The target is a Cyanovirin-N domain-containing protein from Roseobacteraceae.

Target sequence: MMRQLCLTIALTCIAPIGAVAEQQAINDGIYDAYDCSVPISDQRVEITGNKLAFYESSCDLSNPQSILGLERTTIFDADCQGEGETWTTRFILKQTQDGGIAMMDETWGDHYARCN

Starting minibinder sequence: GEVLQRYIDRLEEYFREISPELGRFVRAQVMKIADRLEQLLPHQQEQAIGKIRQYLLDDVRPDDDPEELERKAARAVARVERQIAGQ

Co-folded model of the target and the binder:
């Protein structure tokens, strides 16, 4: 009883990982729209928390907005920087069922395979 | 702007190490669409240049002569231009 209750409480205490991940719309990882097997790719993006890292630029994502009727699909504001410049934009990101992501902005819409 | 020019310079340098002619060809083709590229945000410019590099890398072969390299550079850039125009 007490050990089973402690384990149940421990599983509930592990809920902080789940609760923190509630705002994690897209899984952390390395994704590539070209070829995961190459060591360096201009079409690679790394996601860590709320940061998107492109080849020579990066963006801090904020203000996640879900889209009614579209699962695992989130709109973000993005504050970006690279090569001495800063800019703002928005991204639509979807975690696809194959483990990759679909990423769209006003110019591009691509699928990125999960590399790791 | 200067950011786009930096991306173009790096693209040319990358291919110049494979073939000096290829570096010149890819730069010449990219400059034909520079005004379209300038209308993109910097990360979109970076993605455009990266797509050109990857498409051209996938297409070139060790035995290509200069005329074939020129056609392949034109083809890679034209492909990206069509993707931009489809906006």
């Amino acid at each position: 009883m007490m050990r089973q209750l402690c384990l149940t409480i421990a599983l509930t205490c592990i809920a902080p990982i789940g609760a923190v991940a509630e705002q994690q719309a897209i899984n952390d990882g390395i994704y590539d729209a070209y070829d995961c097997s190459v060591p360096i790719s201009d079409q690679r993006v790394e996601i860590t928390g709320n940061k998107l890292a492109f080849y020579e630029s990066s963006c801090d994502l904020s203000n996640p907005q879900s889209i009614l009727g579209l699962e695992r699909t989130t709109i973000f504001d993005a504050d970006c920087q690279g090569e001495g410049e800063t800019w703002t934009t928005r991204f639509i990101l979807k975690q696809t069922q194959d483990g990759g992501i679909a990423m769209m902005d006003e110019t591009w819409g691509d699928h990125y395979a999960r590399c790791n | 702007g200067e950011v786009l020019q930096r991306y173009i310079d790096r693209l040319e340098e990358y291919f110049r190490e494979i073939s000096p002619e290829l570096g010149r060809f890819v730069r010449a083709q990219v400059m034909k669409i520079a005004d379209r590229l300038e209308q993109l945000l910097p990360h979109q410019q970076e993605q455009a240049i990266g797509k050109i590099r990857q498409y051209l890398l996938d297409d070139v072969r060790p035995d290509d002569d200069p005329e074939e390299l020129e056609r392949k550079a034109a083809r890679a850039v034209a492909r990206v231009e069509r993707q931009i125009a489809g906006q």

All structures and effects on binding described here are computed predictions, and none has been measured.

The first mutant, Glu46Ala, alters a residue in the binder's helix 3 that lies against target Tyr55 and Glu56 and hydrogen bonds to Ser57 and to the backbone of all three. The mutation is predicted to be very helpful and gives the best design so far. Ala46 only grazes target Asp42 and Tyr55, while binder Tyr7 now hydrogen bonds to target Glu56. Holding a carboxylate between the target's acidic Asp42 and Glu56 probably cost more than its hydrogen bonds returned.

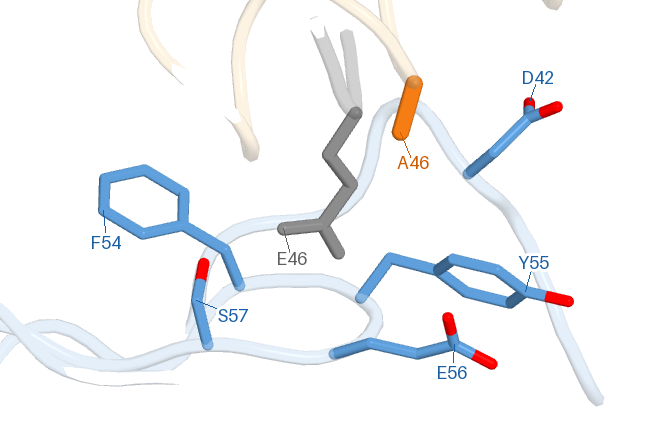
Glu46Ala beside target Asp42, Tyr55, Glu56 and Ser57, with the old side chain in gray, the new one in orange and target residues in blue. Only one of the repeated predictions is pictured each time, with dashes for its possible hydrogen bonds; a bond that most other predictions lack is treated as absent in the text.

Tyr7Leu/Leu41Thr/Arg53Phe/Gln83Arg is built on the Ala46 design. Tyr7 in helix 1 touches target Tyr55 and Glu56, the loop residue Leu41 rests on Trp87 and Thr89, Arg53 in helix 3 pairs with Asp42, and Gln83 in helix 4 meets Trp108 and Gly109. The combination is predicted to be very harmful and is dropped. No reliable binding mode emerges, so the cause is uncertain, although giving up both a salt bridge and hydrophobic surface could contribute.

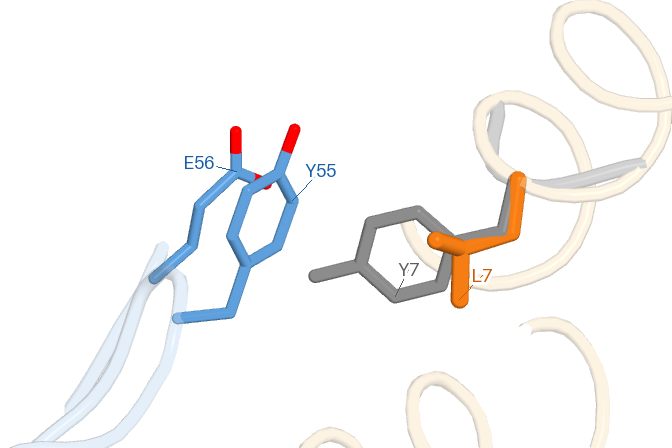
Tyr7Leu, overlaid on the earlier design's pose, near target Tyr55 and Glu56.

Leu40Ile/Leu41Ala/Arg53Gly/Val80Ile also replaces the binder's contacts with target Trp87, Thr89 and Asp42, along with Leu40 in the loop and Val80 in helix 4, which both lean on target Trp108. This mutant is predicted to be very harmful. It cannot be placed on the target with confidence. Alanine offers little to cover a tryptophan, and glycine removes a charge and may loosen helix 3, but these effects cannot be separated.

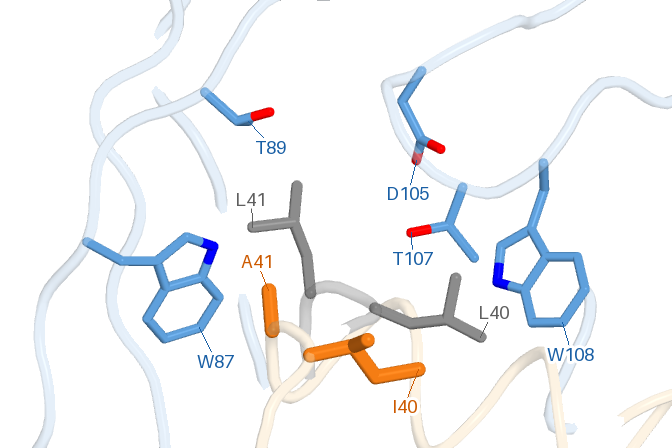
Leu41Ala and Leu40Ile near target Trp87, Thr89, Thr107 and Trp108.

In Glu2Ala/Glu13Ala/Ala48Gln/Gln83Arg, the two helix 1 glutamates have no lasting target contact, whereas Ala48 in helix 3 and Gln83 both sit against target Trp108. The set is predicted to be harmful and is not kept. Gln48 and Arg83 still touch Trp108, but the hydrogen bond to the target Gly109 backbone disappears, and binder Leu40 and Gln47 also lose contacts with Trp108. Larger side chains may crowd this ring.

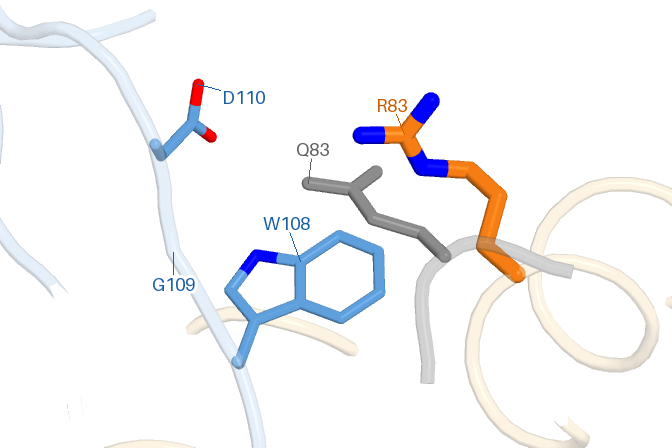
Gln83Arg near target Trp108, Gly109 and Asp110.

Gln47His changes a helix 3 residue that hydrogen bonds to target Trp108 and Tyr112. On its own, the mutation is predicted to be harmful, so the Ala46 design stands. His47 fits among target Gln43, Trp108, Asp110 and Tyr112 and hydrogen bonds to the last two. The bond to Trp108 is gone and binder Gln44 no longer packs against that ring, but the contacts do not clearly explain the decline.

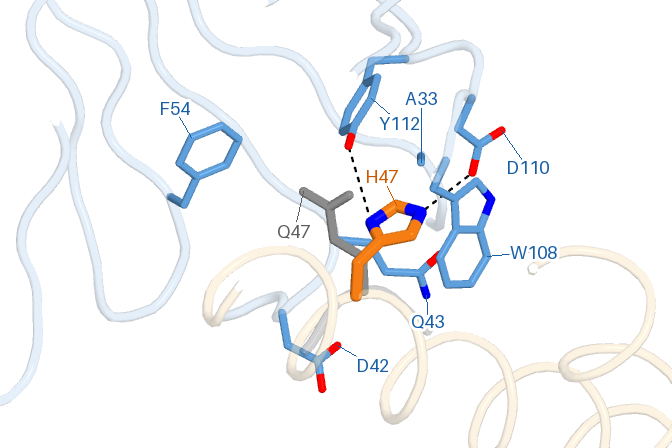
Gln47His among target Gln43, Trp108, Asp110 and Tyr112.

Val3Arg/Tyr14Arg/Gln44Glu/Gln47His combines that histidine with other mutations. In helix 1, Val3 touches target Glu83 and Tyr14 makes no persistent contact, while Gln44 in helix 3 hydrogen bonds to Asp105 and lies on Trp108. Together they are predicted to be helpful, and the mutant becomes the best design so far. Arg3 forms salt bridges with target Glu83 and Glu85, and His47 again bonds to Asp110. Glu44 hydrogen bonds to target Thr107, despite sitting near the like charge of Asp105. Because histidine alone was unfavorable, the gain seems to depend on the accompanying mutations. Matching the acidic patch with Arg3 is a plausible source, though it is not isolated.

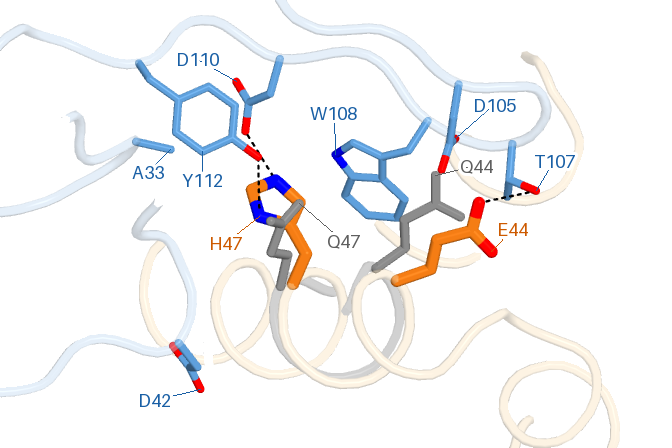
Gln47His and Gln44Glu near target Asp105, Thr107, Trp108, Asp110 and Tyr112.

On this new background, Gln54Phe replaces a helix 3 side chain that rests on target Tyr34 and hydrogen bonds to Gln43. This single change is predicted to be very harmful. The phenylalanine still meets Tyr34 but cannot make the hydrogen bond, and binder Tyr7 loses its packing against target Glu56. A bulky, rigid ring may fit poorly here, although the contacts hardly account for so large an effect.

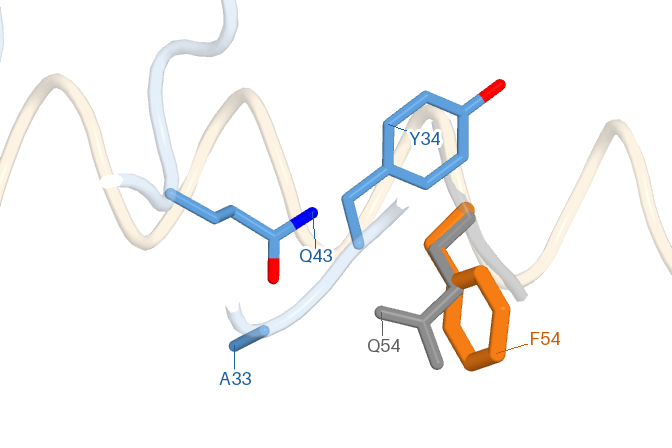
Gln54Phe beside target Ala33, Tyr34 and Gln43.

Leu40Gln/Glu44Asp/Gly50Phe/Lys51Gln affects the loop and helix 3. Leu40 and Glu44 touch target Thr107, the Gly50 backbone hydrogen bonds to Gln43, and Lys51 contacts Gln43 and Trp108 while pairing with Asp110. The mutant is predicted to be very harmful and is discarded. Its position on the target is unresolved. Phenylalanine may not fit where the helix backbone approaches so closely, and glutamine cannot replace the lysine's charge.

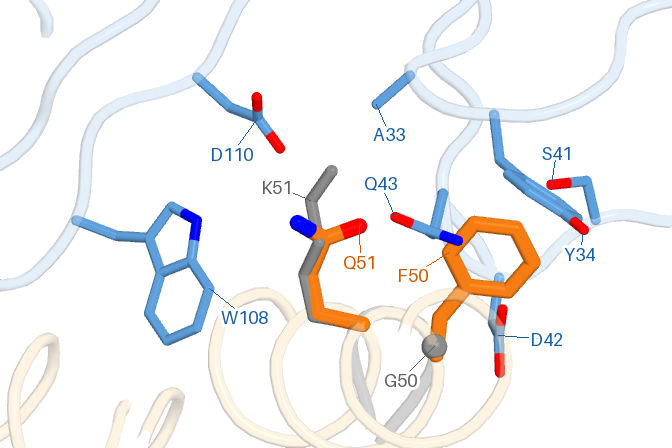
Gly50Phe and Lys51Gln, superimposed on the earlier design's pose, near target Asp42, Gln43, Trp108 and Asp110.

Tyr7Leu/Ala46Glu/His47Met/Ala48Met restores the original glutamate. Before mutation, Tyr7 and Ala46 lie against target Tyr55, with Tyr7 also bonding to Glu56, while His47 bonds to Asp110 and Ala48 touches Trp108. These changes are predicted to be very harmful. Leu7 scarcely reaches target Glu56, Met47 keeps aromatic neighbors but loses the Asp110 bond, and Met48 stays on Trp108. Glu46 again bonds to target Ser57 and the Glu56 backbone. The result agrees with a penalty for an acid at position 46, though the other mutations may share responsibility.

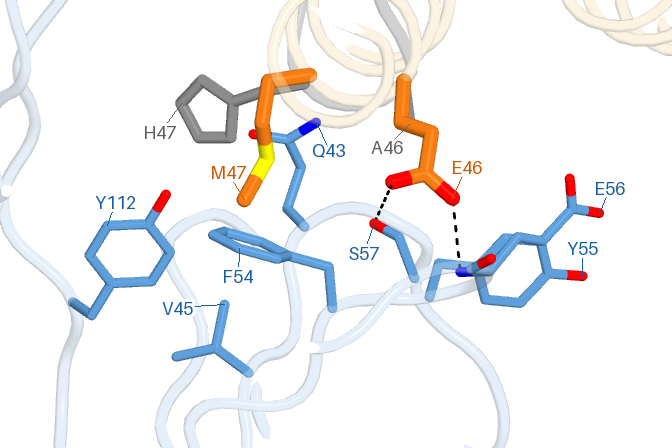
His47Met and Ala46Glu near target Gln43, Phe54, Tyr55, Glu56, Ser57 and Tyr112.

In Arg6Leu/His43Met/Glu44Phe/Ala48Pro, the outgoing Arg6 of helix 1 pairs with target Glu56 and Glu83. His43 in helix 3 sits against target Phe54 and Phe91 and bonds to Asp105, Glu44 bonds to Thr107, and Ala48 meets Trp108. Replacing them is predicted to be very harmful. No dependable complex is obtained. The loss of polar partners and a helix-distorting proline are both reasonable explanations.

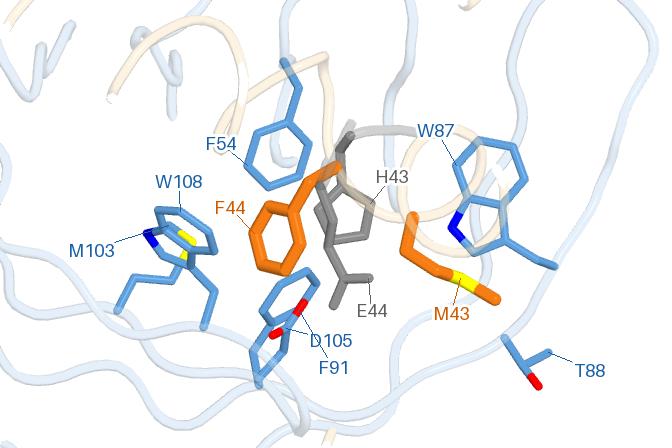
His43Met and Glu44Phe, overlaid on the earlier design's pose, near target Phe54, Trp87, Phe91, Asp105 and Trp108.

Arg3Lys/Leu41Ser/Pro42Leu/Gly50His alters the binder's salt bridges to target Glu83 and Glu85, the Leu41 and Pro42 pair that covers Trp87 at the start of helix 3, and the glycine beside Gln43. This mutant, too, is predicted to be very harmful, and no trustworthy pose is found. Lysine retains the charge, so disturbed packing on Trp87 or added bulk at position 50 seems the likelier cause.

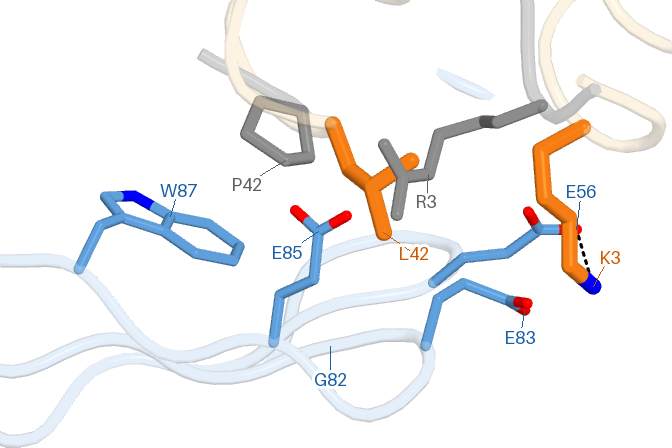
Arg3Lys and Pro42Leu near target Glu83, Glu85 and Trp87.

Asp58Glu lengthens a helix 3 side chain that hydrogen bonds to target Tyr34. The mutation is predicted to be harmless but brings no gain, and Asp58 is retained. Glu58 makes no lasting contact with the target, which suggests that this peripheral hydrogen bond contributes little.

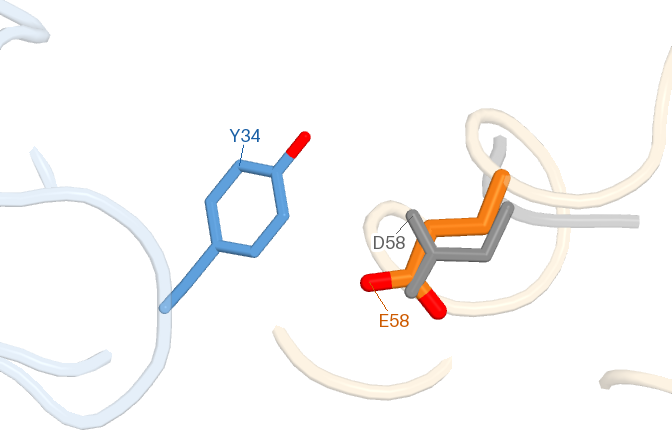
Asp58Glu beside target Tyr34.

Ala46Asn puts a neutral polar group where alanine touches target Tyr55. It is predicted to be harmful. Asn46 keeps that contact and adds a hydrogen bond to the target Asp42 backbone, but binder Tyr7 and Arg10 lose their contacts with Tyr55. Since both glutamate and asparagine fare worse than alanine, the site probably has little room for a larger polar side chain, charged or not.

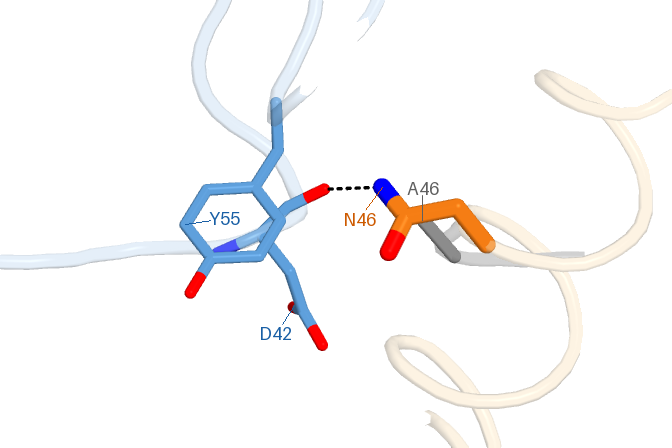
Ala46Asn beside target Asp42 and Tyr55.

Arg3Thr/Tyr7Arg/His47Gln replaces the arginine paired with target Glu83 and Glu85, the tyrosine on Tyr55 and Glu56, and the histidine bonded to Asp110. The combination is predicted to be very harmful. Thr3 merely touches target Glu83, Arg7 pairs with Glu56 but leaves Tyr55, and Gln47 recovers its bonds to Trp108 and Tyr112. Glutamine was preferable to histidine on the earlier background, so the helix 1 mutations are the more likely cause.

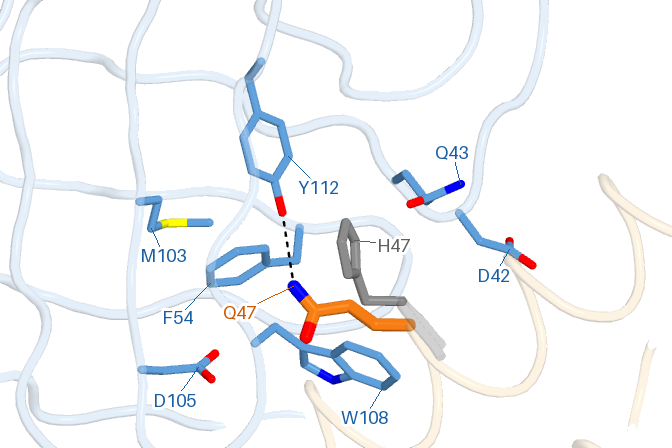
His47Gln among target Gln43, Asp105, Trp108 and Tyr112.

Lys51Arg/Arg53Lys/Leu57Ala exchanges the helix 3 residues paired with target Asp110 and Asp42 and shortens a leucine that brushes Tyr34. The mutant is predicted to be harmful and is set aside. Both salt bridges survive, but Arg51 lacks the lysine's contacts with target Gln43 and Trp108, and binder His43 loses its bond to Asp105. Position 51 may therefore need the shape of lysine as well as its charge.

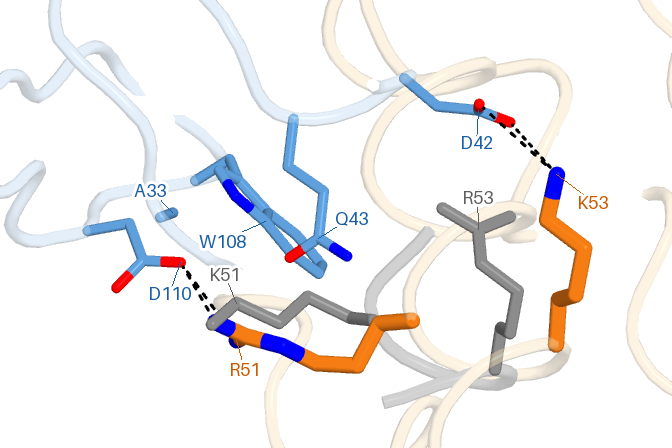
Lys51Arg and Arg53Lys near target Asp42, Gln43, Trp108 and Asp110.

Arg36Lys lies in helix 2, where the arginine has no regular contact with the target. The exchange is predicted to be neutral and is not adopted. Lys36 likewise stays clear of the target, and a charge-preserving swap away from the interface would be expected to matter little.

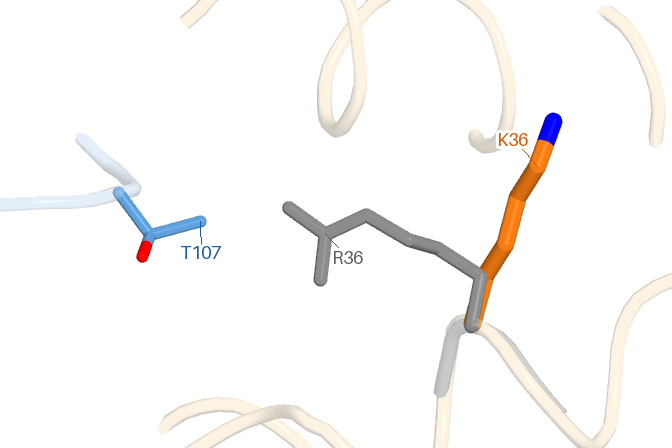
Arg36Lys with target Thr107.

Tyr7Phe/Ile49Ala/Arg53Lys/Gln54Ala removes the binder groups that hydrogen bond to target Glu56 and Gln43, and changes Ile49 and Arg53 in helix 3, which respectively graze and pair with Asp42. Overall it is predicted to be harmless, leaving the best design so far unchanged. Phe7 drifts off the target, Ala49 and Lys53 keep their contacts with Asp42, and Ala54 still touches Tyr34. Helix 1 loses salt bridges to target Glu56 and Glu83, but Arg10 gains one to Asp42, which may compensate. The tolerance of Ala54 suggests that phenylalanine's problem was bulk more than the missing hydrogen bond.

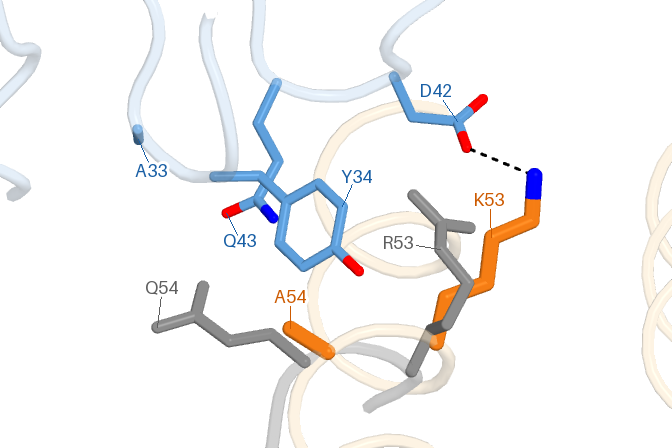
Gln54Ala and Arg53Lys near target Tyr34, Asp42 and Gln43.

Pro42Glu/His47Lys/Lys51Val/Gln54Met runs along helix 3, where Pro42 covers target Trp87, His47 and Lys51 engage Gln43, Trp108 and Asp110, and Gln54 meets Tyr34 and Gln43. The mutant is predicted to be very harmful. It has no well-defined placement on the target. Valine cannot form the lysine's salt bridge and glutamate adds negative charge near an acidic surface, but no single mutation can be blamed.

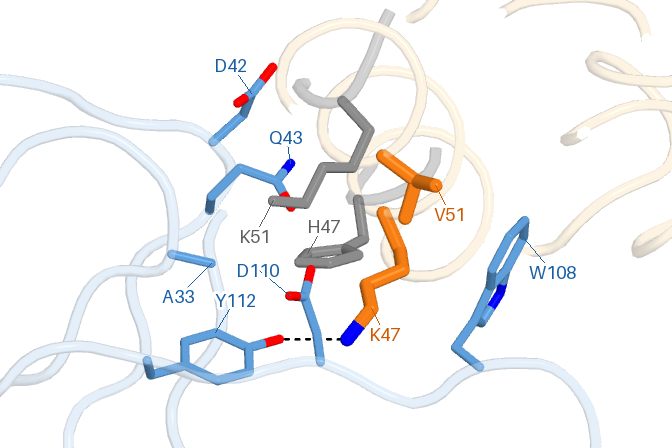
His47Lys and Lys51Val near target Gln43, Trp108, Asp110 and Tyr112.

In Met31Gln/Leu57Ser/Gln83Arg, Met31 of helix 2 has no consistent target contact, Leu57 lightly touches target Tyr34, and Gln83 lies on Trp108. This set is predicted to be helpful and replaces the best design so far. Gln31 and Ser57 change little at the interface, whereas Arg83 stays on target Trp108, hydrogen bonds to the Gly109 backbone and forms a salt bridge with Asp110. Binder His43 also gains a hydrogen bond to target Trp87. Arg83 is the most plausible contributor, but it is not tested alone, and it appeared in earlier unfavorable mutants, including one with Gln48 in which it formed no such bridge.

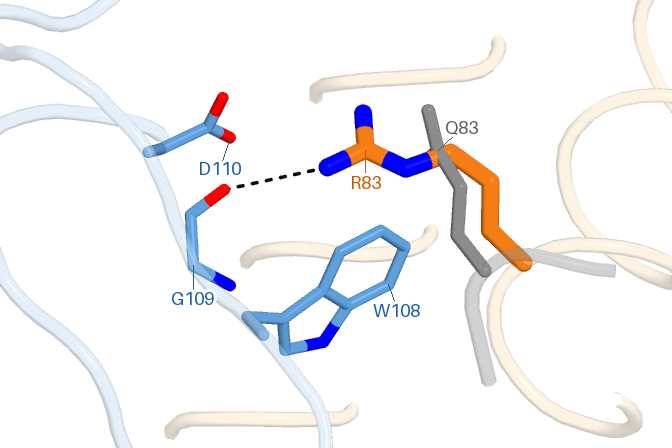
Gln83Arg beside target Trp108, Gly109 and Asp110.

That mutant is the best design overall. It carries Val3Arg/Tyr14Arg/Met31Gln/Gln44Glu/Glu46Ala/Gln47His/Leu57Ser/Gln83Arg, has a confidently modelled interface, and is predicted to bind far better than the starting design.

Final sequence: GERLQRYIDRLEERFREISPELGRFVRAQVQKIADRLEQLLPHEQAHAIGKIRQYLSDDVRPDDDPEELERKAARAVARVERRIAGQ

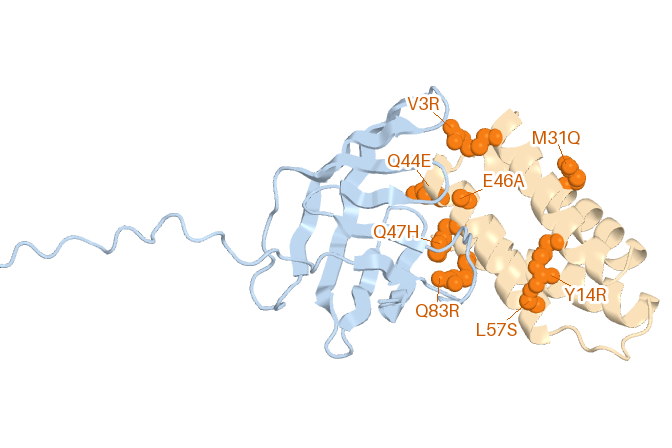
The final complex, with the target in pale blue, the binder in pale orange and side chains that differ from the start as orange spheres.

The predictions favor a binder that covers the target's exposed aromatic rings and meets the surrounding acids with positive charge. Helix 3 and the loop before it carry the center of the interface. Binder Leu41 and Pro42 cover target Trp87, His43 sits against Phe54 and Phe91 while bonding to Asp105, and Ala48, Lys51, Arg83 and Ile84 gather around Trp108. Binder position 47 suits a hydrogen-bonding side chain, with histidine succeeding only alongside other mutations. The favored charges are arginines at binder positions 3, 6 and 10 facing target Glu85, Glu83 and Glu56, arginine or lysine at 53 facing Asp42, and Lys51 and Arg83 facing Asp110. Most of these preferences rest on combined mutations and modelled contacts.

The clearest single-residue evidence favors a small, nonpolar alanine at binder position 46, where glutamate and asparagine do worse despite their hydrogen bonds, and argues against a bulky ring at 54. Combined mutants also caution against enlarging Ala48 or Gly50, shrinking Leu41, or removing the basic residues that face the target's acids. Conservative changes at binder positions 36 and 58 are predicted to make little difference.